Minibinder design against a DUF3368 domain-containing protein

The target is a DUF3368 domain-containing protein from Gammaproteobacteria, and the sequence used may be one domain of it. The binder is a helical minibinder of 63 residues.

Target sequence: MKLLLIPVPFYILINEINNLRVLTLFEQIKLPDLVADELEGYNLNANELNITANVVICPIDHEQSLNIRQKLGQPLIHLTDAAVFILAQNANFSLPVLTDDLALRRQLEARDTLVIGSIGLLIRAYHQQLIDKTDIKSAIDSLFNESSLHLSQAFRLYVQQLLNELNLNF

Starting binder: MSDEELYELEYRIMKPHLDKLAEQEGIEFTEEEFRRVFARHPLGNLDPESLVRKIKKIKAARQ

Structure prediction before any mutation:
């Protein structure tokens, strides 16, 4: 499966659990160059990512990103999210996108794009034995306590019940 | 656990949450509509609010 984007906060989370093997769920990962530049600010460069996964950095015009952010009528969308949307648009919305940003998710889903959240990705990685029980419990606990990540009550309850059934209570 | 077993577990747990959100949104859907939207995917569609939006879109398209 090809994936267009992984948001910078998710890379930080994976790096904290020191398990970039989660990225091997995908045959190829496409990143806007702006996202790759931000990752270097967190000491996650393309060479390090490409040891573990097939990562392709895609140049996205900066002015085009500024313009699409304005066009979408949501000027609070981060510039990196706008670059992701352009990359998705260049693929004719045919590739799944990983994002936890609600504004970007709504724009992509309006165009019939499959959007994947960080928690859904972690559960699949655990199911495929790419991360162990300790790693997934720590990662999901961190996501639930992260004040900048807006998770609905329904989603939190669903995840809690799923974790209970998988014997992953925290 | 197989992929099929994980899908059925996710479906079974998700269904009540979707029913609550659908009631709040004033929509009804059939088991067939729900399973079509909750189609199996390697990474799963684990967001109940996203699934409800997809159902609304399907219903709007049937006008």
């Amino acid at each position: 499966m090809k994936l267009l984007l992984i948001p910078v906060p998710f890379y930080i989370l994976i790096n904290e659990i020191n398990n970039l093997r989660v990225l091997t769920l995908f045959e190829q990962i496409k990143l806007p160059d702006l996202v790759a530049d931000e990752l270097e600010g967190y000491n996650l460069n393309a060479n390090e990512l490409n040891i573990t996964a097939n990562v392709v950095i895609c140049p996205i015009d900066h002015e085009q990103s500024l313009n699409i952010r304005q066009k979408l009528g949501q000027p609070l969308i981060h510039l990196t999210d706008a670059a992701v949307f352009i990359l998705a648009q260049n693929a004719n919305f045919s590739l799944p996108v990983l994002t936890d940003d609600l504004a970007l998710r709504r724009q992509l889903e309006a165009r019939d794009t499959l959007v994947i959240g960080s928690i859904g990705l972690l559960i699949r990685a655990y199911h495929q034995q790419l991360i162990d029980k300790t790693d997934i419990k720590s990662a999901i606990d961190s996501l639930f306590n992260e004040s900048s990540l807006h998770l609905s009550q329904a989603f939190r309850l669903y995840v809690q019940q799923l974790l209970n059934e998988l014997n992953l209570n925290f | 656990m197989s992929d099929e077993e994980l899908y059925e577990l996710e479906y079974r747990i998700m269904k009540p949450h979707l029913d609550k959100l659908a009631e709040q949104e004033g929509i009804e859907f059939t088991e067939e509509e729900f399973r079509r939207v909750f189609a199996r995917h390697p990474l799963g569609n684990l967001d109940p609010e996203s699934l409800v939006r997809k159902i609304k879109k399907i219903k709007a398209a049937r006008q």

The site is a largely helical surface with both nonpolar and charged side chains. At the start, the binder's first helix lies along target H127 and the stretch from L157 to L166. A binder loop around position 43 meets target F26, I116 and R124, and the third helix faces target R105, R106 and E109.

All structures here are computed, as is every verdict on whether a mutation helps, harms or leaves binding alone; nothing is measured. Each design mutates the incumbent, the best binder so far, and is compared with it.

1. P16E+L43W+N45V makes predicted binding stronger. In the binder's loop, W43 stays against target M1, I116 and R124, trading F26 for L25. N45 only grazed the target, whereas V45 packs against target G120, F155 and Y158. On the first helix, E16 adds a hydrogen bond to target Q161, where proline had no steady contact. Salt bridges to target R105, E109 and D112 disappear, so better nonpolar packing may outweigh exposed charge pairs, though no single mutation can take the credit. This design becomes the incumbent.

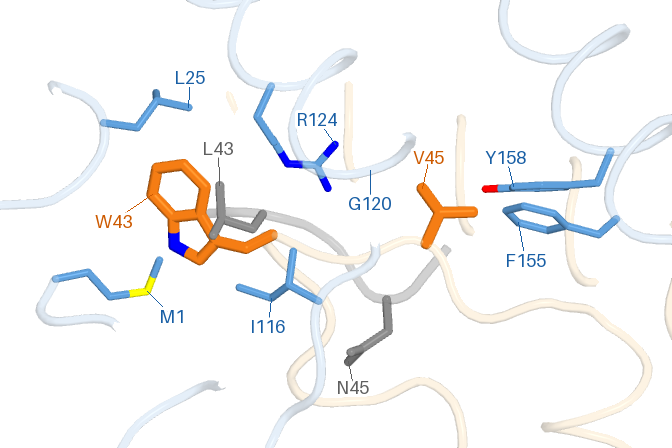
L43W and N45V, with old side chains in gray, new ones in orange and target residues, including I116, G120, R124, F155 and Y158, in blue. The close-ups each come from a single predicted structure, whose polar contacts are dashed; the text goes by what most predictions agree on, which may be fewer bonds.

2. D3N+E10N+R12Y is much less likely to bind, by the model. In the incumbent's first helix, D3 hydrogen-bonds to target H127, E10 pairs with target R124, and R12 pairs with target E165. The mutations remove all these charges, and the model cannot place the variant with confidence. Losing the salt bridges is a plausible cause, but there are no reliable new contacts to test that against.

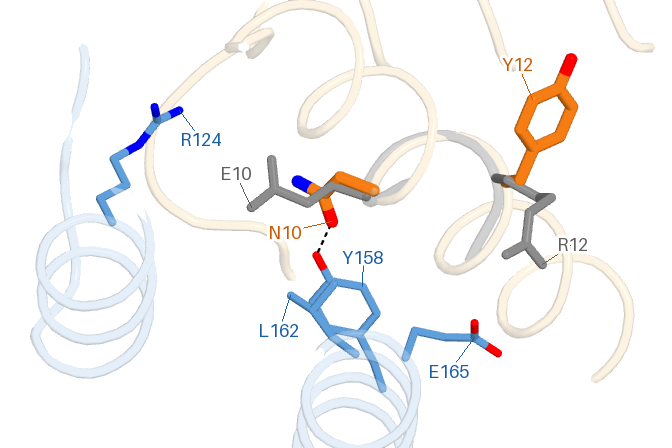
E10N and R12Y, shown with target R124, Y158, L162 and E165.

3. D3N+H17R leaves predicted binding about the same. Binder N3 keeps the hydrogen bond to target H127, so that contact needs no charge, and D3N is unlikely to explain design 2 by itself. Binder R17 packs against target L157 and Y158 as histidine did, but gives up the hydrogen bond to Q161, which appears dispensable here. The incumbent stays.

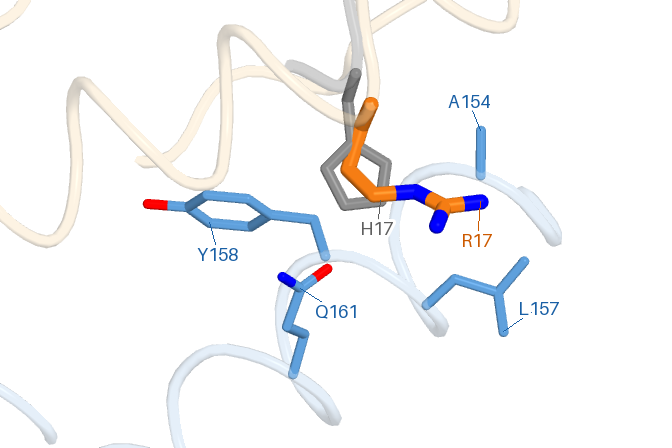
H17R beside target L157, Y158 and Q161.

4. L46V outperforms the incumbent in silico by a wide margin. The loop residue itself does little at the interface: leucine brushed target R105, E109, V115 and F155, and valine brushes F155 and Y158. The gains are elsewhere in the binder. W43 now packs on target G120, G44 makes a backbone hydrogen bond to target Y158, and D3 reaches target Q128. The smaller, branched side chain probably lets the loop seat more closely. L46V is carried forward.

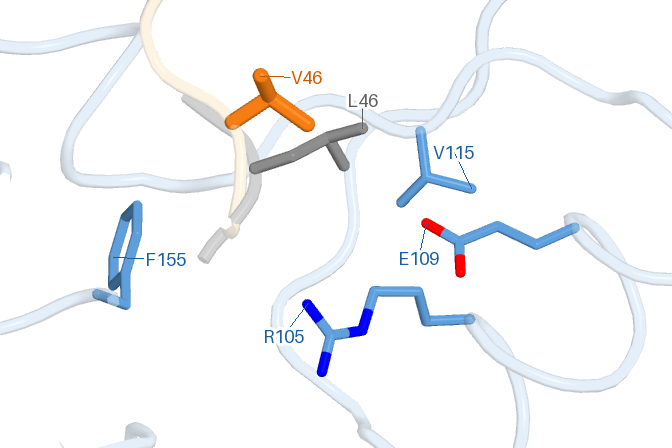
L46V with target R105, E109, V115 and F155.

5. With L6I+M14Y+V45A, predicted binding is far weaker. Binder V45 packed against target I119, G120, I123 and F155; alanine loses this and instead makes a backbone hydrogen bond to R105. On the first helix, I6 no longer reaches target L166, while Y14 lies on target Y158 as methionine did. Binder D3 also loses its hydrogen bonds. Vacating the nonpolar patch under position 45 is a likely contributor, though it is not isolated.

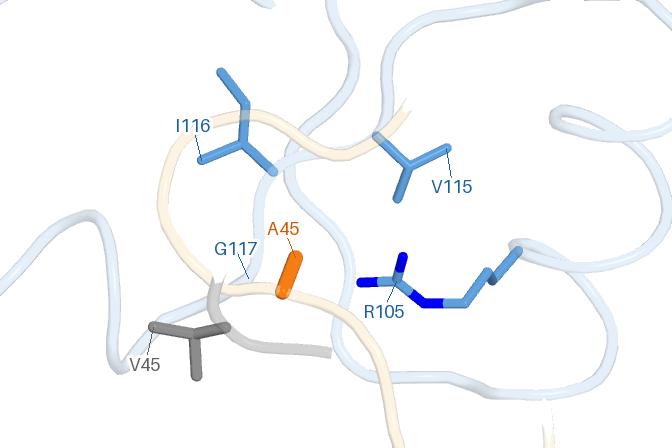
V45A near target R105, V115, I116 and G117, with the old binder laid onto the new pose.

6. H17P+W43Y+E49M underperforms badly in silico. Binder P17 gives up the packing on target L157 and Y158 and the bond to Q161, and proline may also distort the helix. Y43 keeps target I116 and R124 and hydrogen-bonds to K2, but leaves F26, G120 and L121. Binder M49 lacks the glutamate's contact with target A154. Packing is lost at every mutated position, so the blame cannot be assigned.

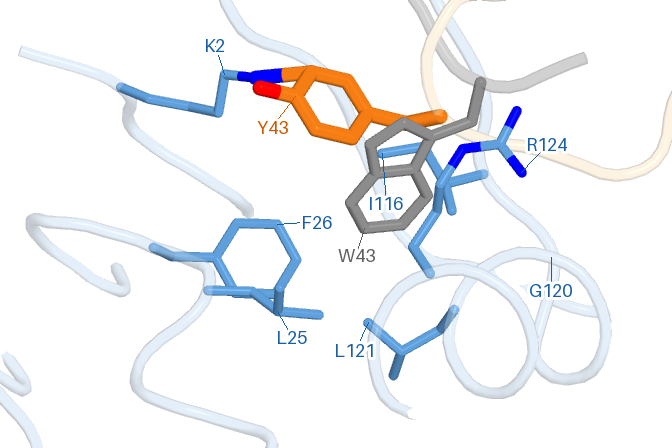
W43Y among target K2, F26, I116, G120, L121 and R124.

7. L21W makes the binder far less likely to bind, by the model. L21, on the first helix, only just touched target A154, and tryptophan makes no steady contact. Yet binder W43 loses target G120 and G44 loses its bond to target Y158, both gains of design 4, while L6 slips off target L166. The bulky ring may disturb the binder's own packing and shift the loop indirectly.

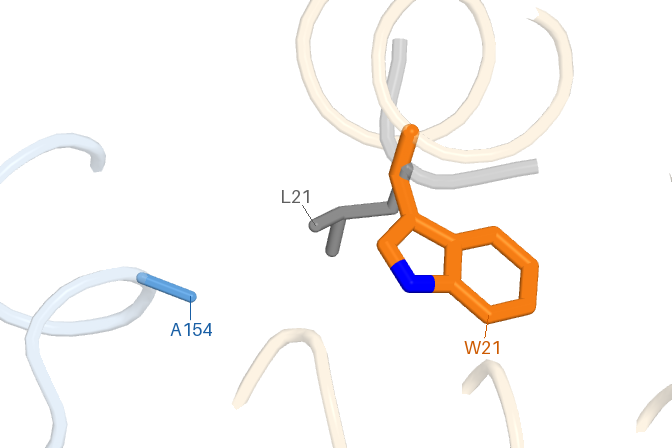
L21W and target A154.

8. W43L+S50N weakens predicted binding. Leucine at binder position 43 keeps target I116 and R124 but does not cover F26, G120 and L121 as the broad indole did. On the third helix, N50 loses serine's hydrogen bond to target E109 and merely skims R105. Binder V45 also loses target I119. The result fits a pocket that prefers a large side chain, although S50N may share the cost.

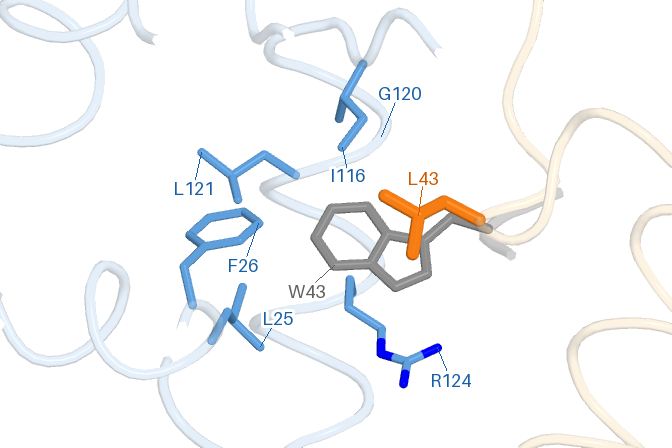
W43L with target F26, I116, G120, L121 and R124.

9. For D3Y+I13F+M14F, predicted binding is much weaker. In the incumbent, D3 hydrogen-bonds to target H127 and Q128, I13 sits among target Y158, Q161, L162 and E165, and M14 rests on Y158. The variant has no trustworthy docked structure. Aromatic rings may be too large for this closely fitted helix face, but that remains an inference.

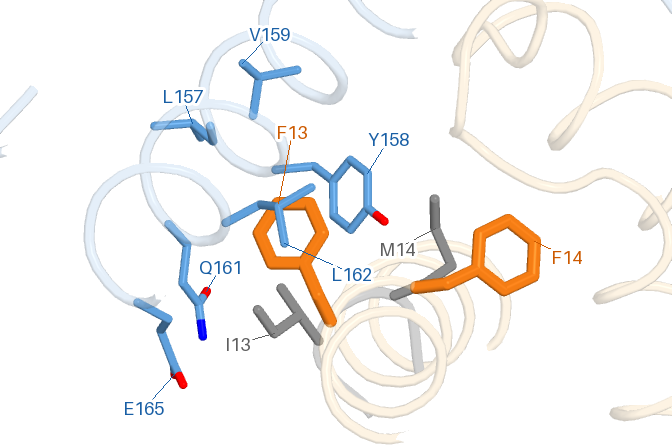
I13F and M14F near target Y158, Q161, L162 and E165, with the variant laid onto the earlier design's pose.

10. L6I+W43L+V45D falls far below the incumbent in silico. Binder D45 finds hydrogen bonds to the backbone of target G117 and S118, but it brings a negative charge onto a nonpolar patch and close to target D100. Binder L43 again holds only target I116 and R124, and I6 holds only H127. Binder G44 loses its bond to target Y158. The new polar contacts apparently cannot repay the combined loss of packing.

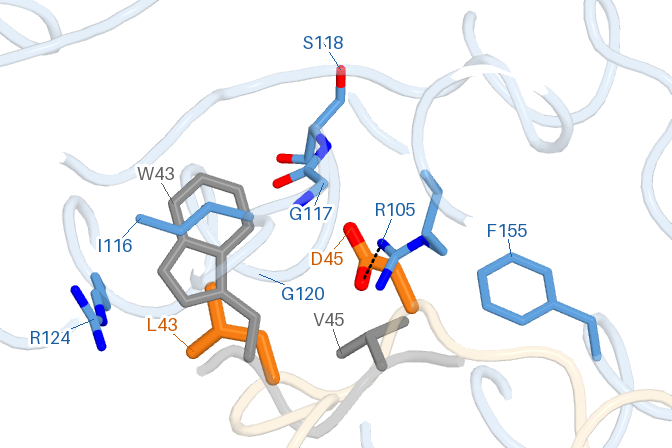
V45D and W43L with target I116, G117, S118, R124 and F155, the old binder laid onto the new pose.

11. S2T+S50E is more likely to bind, by the model. Binder position 2 hardly touches target H127 with either side chain. At position 50, glutamate trades serine's hydrogen bond to target E109 for a salt bridge with R106 and packing against L102, despite lying near the like charge of E109. Binder R53 now packs on target R106, K54 pairs with target E109, and P42 packs on target I116. The contacts point to S50E as the likelier cause, and both mutations enter the incumbent.

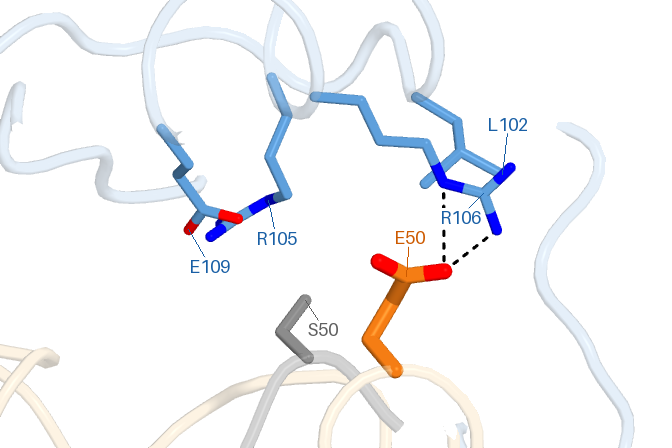
S50E with target L102, R105, R106 and E109.

12. H17F+W43Y+E50V gives weaker predicted binding. Binder F17 still packs on target L157 and Y158, and touches Q161 without a hydrogen bond. Y43 this time covers most of the tryptophan's pocket, including target G120 and L121. The clearest loss is at binder V50, which reaches neither target L102 nor R106; binder R53 leaves R106 too. That makes position 50 the leading suspect.

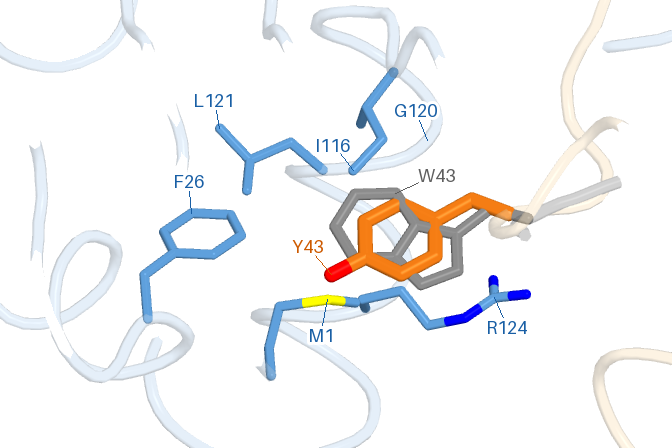
W43Y with target M1, I116, G120, L121 and R124.

13. E16Q performs on a par with the incumbent in silico. Glutamine on the binder's first helix hydrogen-bonds to target Q161 just as glutamate does. A neutral amide partner needs no opposing charge, which probably explains the tolerance. E16 is retained.

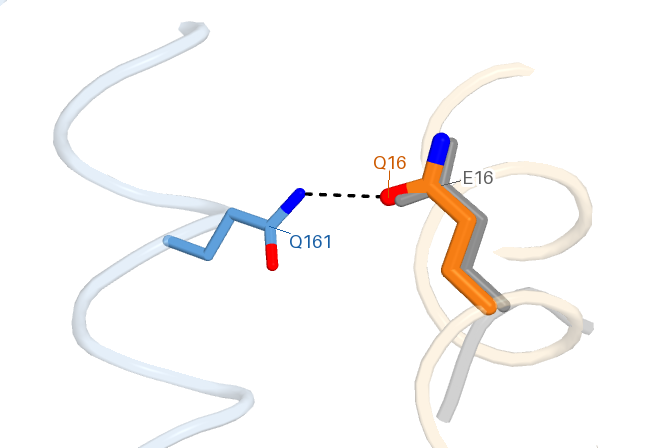
E16Q and target Q161.

14. P48T+K54Y sharply weakens predicted binding. P48, at the start of the binder's third helix, packed against target A154, F155 and Y158; threonine replaces this with a hydrogen bond to the backbone of F155. Binder Y54 hydrogen-bonds to and packs on target E109, but the lysine's salt bridge is gone. Neighbouring binder E49 also leaves target A154. Proline's compact, rigid ring may matter for both packing and loop shape, though either mutation could be responsible.

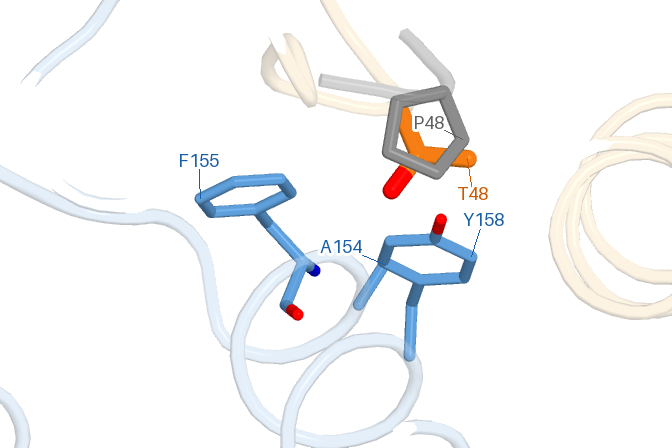
P48T with target A154, F155 and Y158.

15. D47Y+E50Y leaves the binder much less likely to bind, by the model. In the loop, Y47 keeps target F155 and adds R105 but loses the aspartate's hydrogen bond to S152. Binder Y50 rests on target E109, giving up L102 and the salt bridge with R106. Binder P42 loses target I116 and W43 loses target G120, suggesting that the added rings unseat the loop.

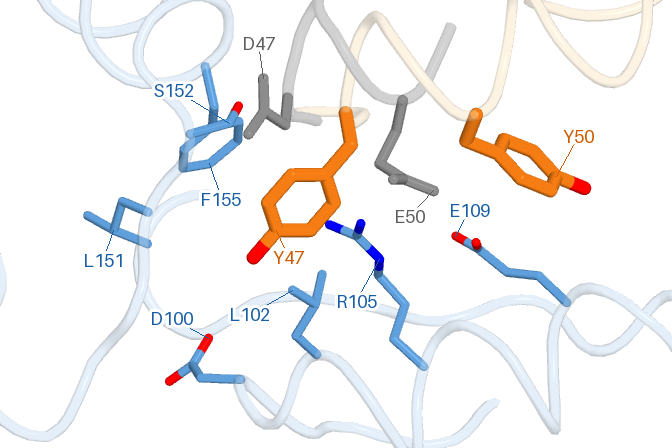
D47Y and E50Y with target L102, R105, E109, S152 and F155.

16. E49N leaves predicted binding essentially unchanged. Binder E49 packed on target A154, while the shorter asparagine only grazes S152 and A154. This contact on the third helix seems to contribute little. The incumbent keeps E49.

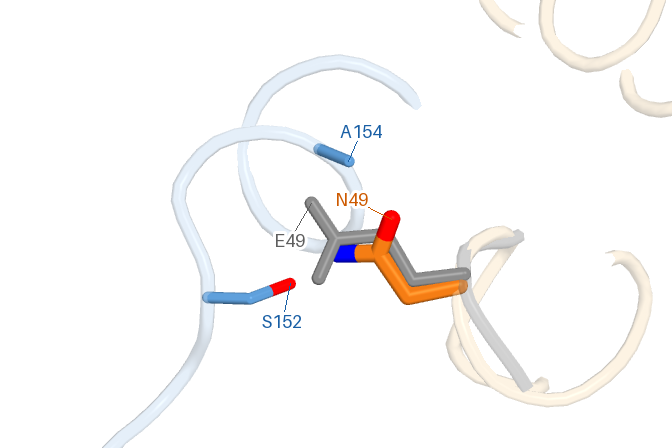
E49N beside target S152 and A154.

17. L6R+L9Q+H41T underperforms in silico. Binder L6 packed against target I123, R124, H127 and L166; arginine keeps only H127 and puts a positive charge near R124. Binder Q9 barely reaches target L162, E165 and L166, where leucine packed. Binder M1 and D3 also lose their hold on target H127. Position 41 had little contact to lose, so polar residues on the first helix's nonpolar face are the likelier problem.

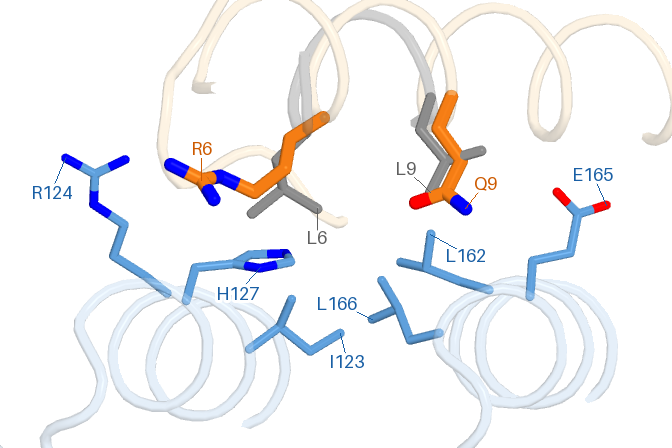
L6R and L9Q with target I123, R124, H127, L162, E165 and L166.

18. E50V alone makes predicted binding weaker. Valine loses the packing on target L102 and the salt bridge with R106, and only brushes E109. Binder P42 and R53 lose the packing they gained in design 11. This isolates a preference for glutamate over valine, probably for its reach and charge, and E50V could account for design 12 without its other mutations.

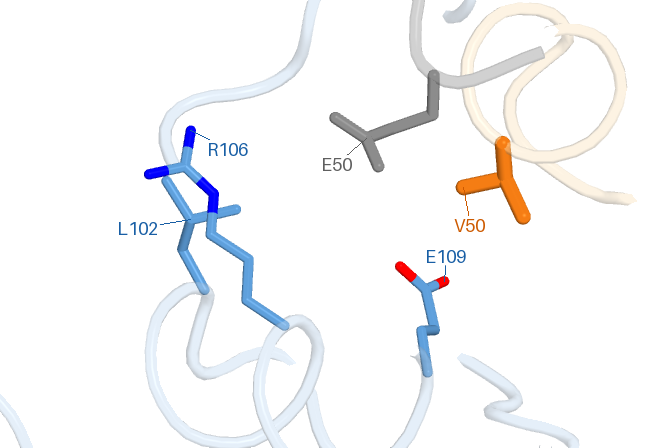
E50V with target L102, R106 and E109.

19. T2Q+E10I is less likely to bind, by the model. Binder position 2 stays marginal to target H127. Binder I10 keeps the contacts with target Y158 and L162 but cannot form a salt bridge with R124. Binder D3 pairs with R124 instead and leaves target Q128, while L6 loses target R124 and L166. Together with design 2, this suggests that the acid at position 10 helps position the first helix.

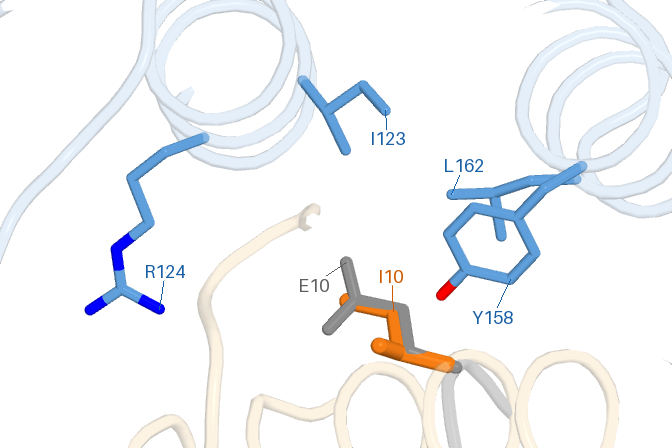
E10I with target I123, R124, Y158 and L162.

The best binder overall is design 11, which differs from the start by S2T+P16E+L43W+N45V+L46V+S50E. Its predicted binding is far stronger than the starting binder's, and its interface is modelled with confidence.

Final binder: MTDEELYELEYRIMKEHLDKLAEQEGIEFTEEEFRRVFARHPWGVVDPEELVRKIKKIKAARQ

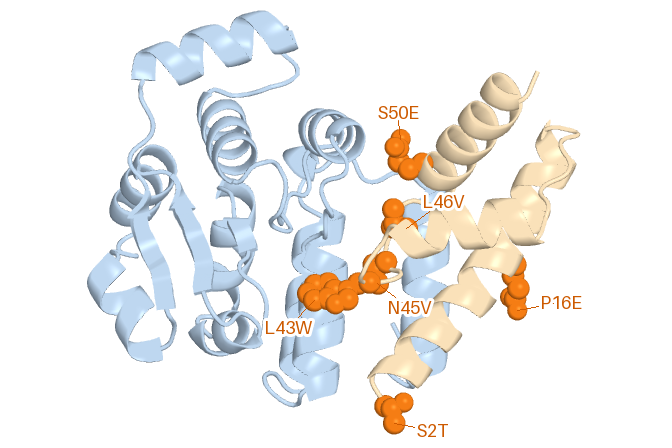
The whole final complex, with the target in pale blue, the binder in pale orange and side chains that differ from the start as orange spheres.

The predictions favor a closely seated binder loop. It has a large aromatic at position 43, with tryptophan the best supported, against target F26, I116, G120, L121 and R124, and valine at 45 on target I119, G120 and F155. Valine at binder position 46 is the clearest single improvement, apparently because it lets its neighbours fit, including G44 against target Y158. Binder D47 and P48 continue the contact across target S152, A154 and F155.

On the binder's first helix, the model favors aliphatic side chains at 6, 9 and 13, against target H127, L162 and L166, and an acid at 10 for target R124. On the third helix, it favors glutamate at 50 for target L102 and R106. Binder positions 3, 16, 17 and 49 tolerate the polar substitutions D3N, E16Q, H17R and E49N.

The predictions argue against tryptophan at binder position 21 and valine at 50. With less certainty, because the mutations came in groups, they also disfavor shrinking or charging position 45, polar residues at 6 and 9, proline at 17, and aromatic rings at 13, 14, 47 and 50. Designs that gain hydrogen bonds while giving up nonpolar packing around the loop repeatedly fare worse in silico.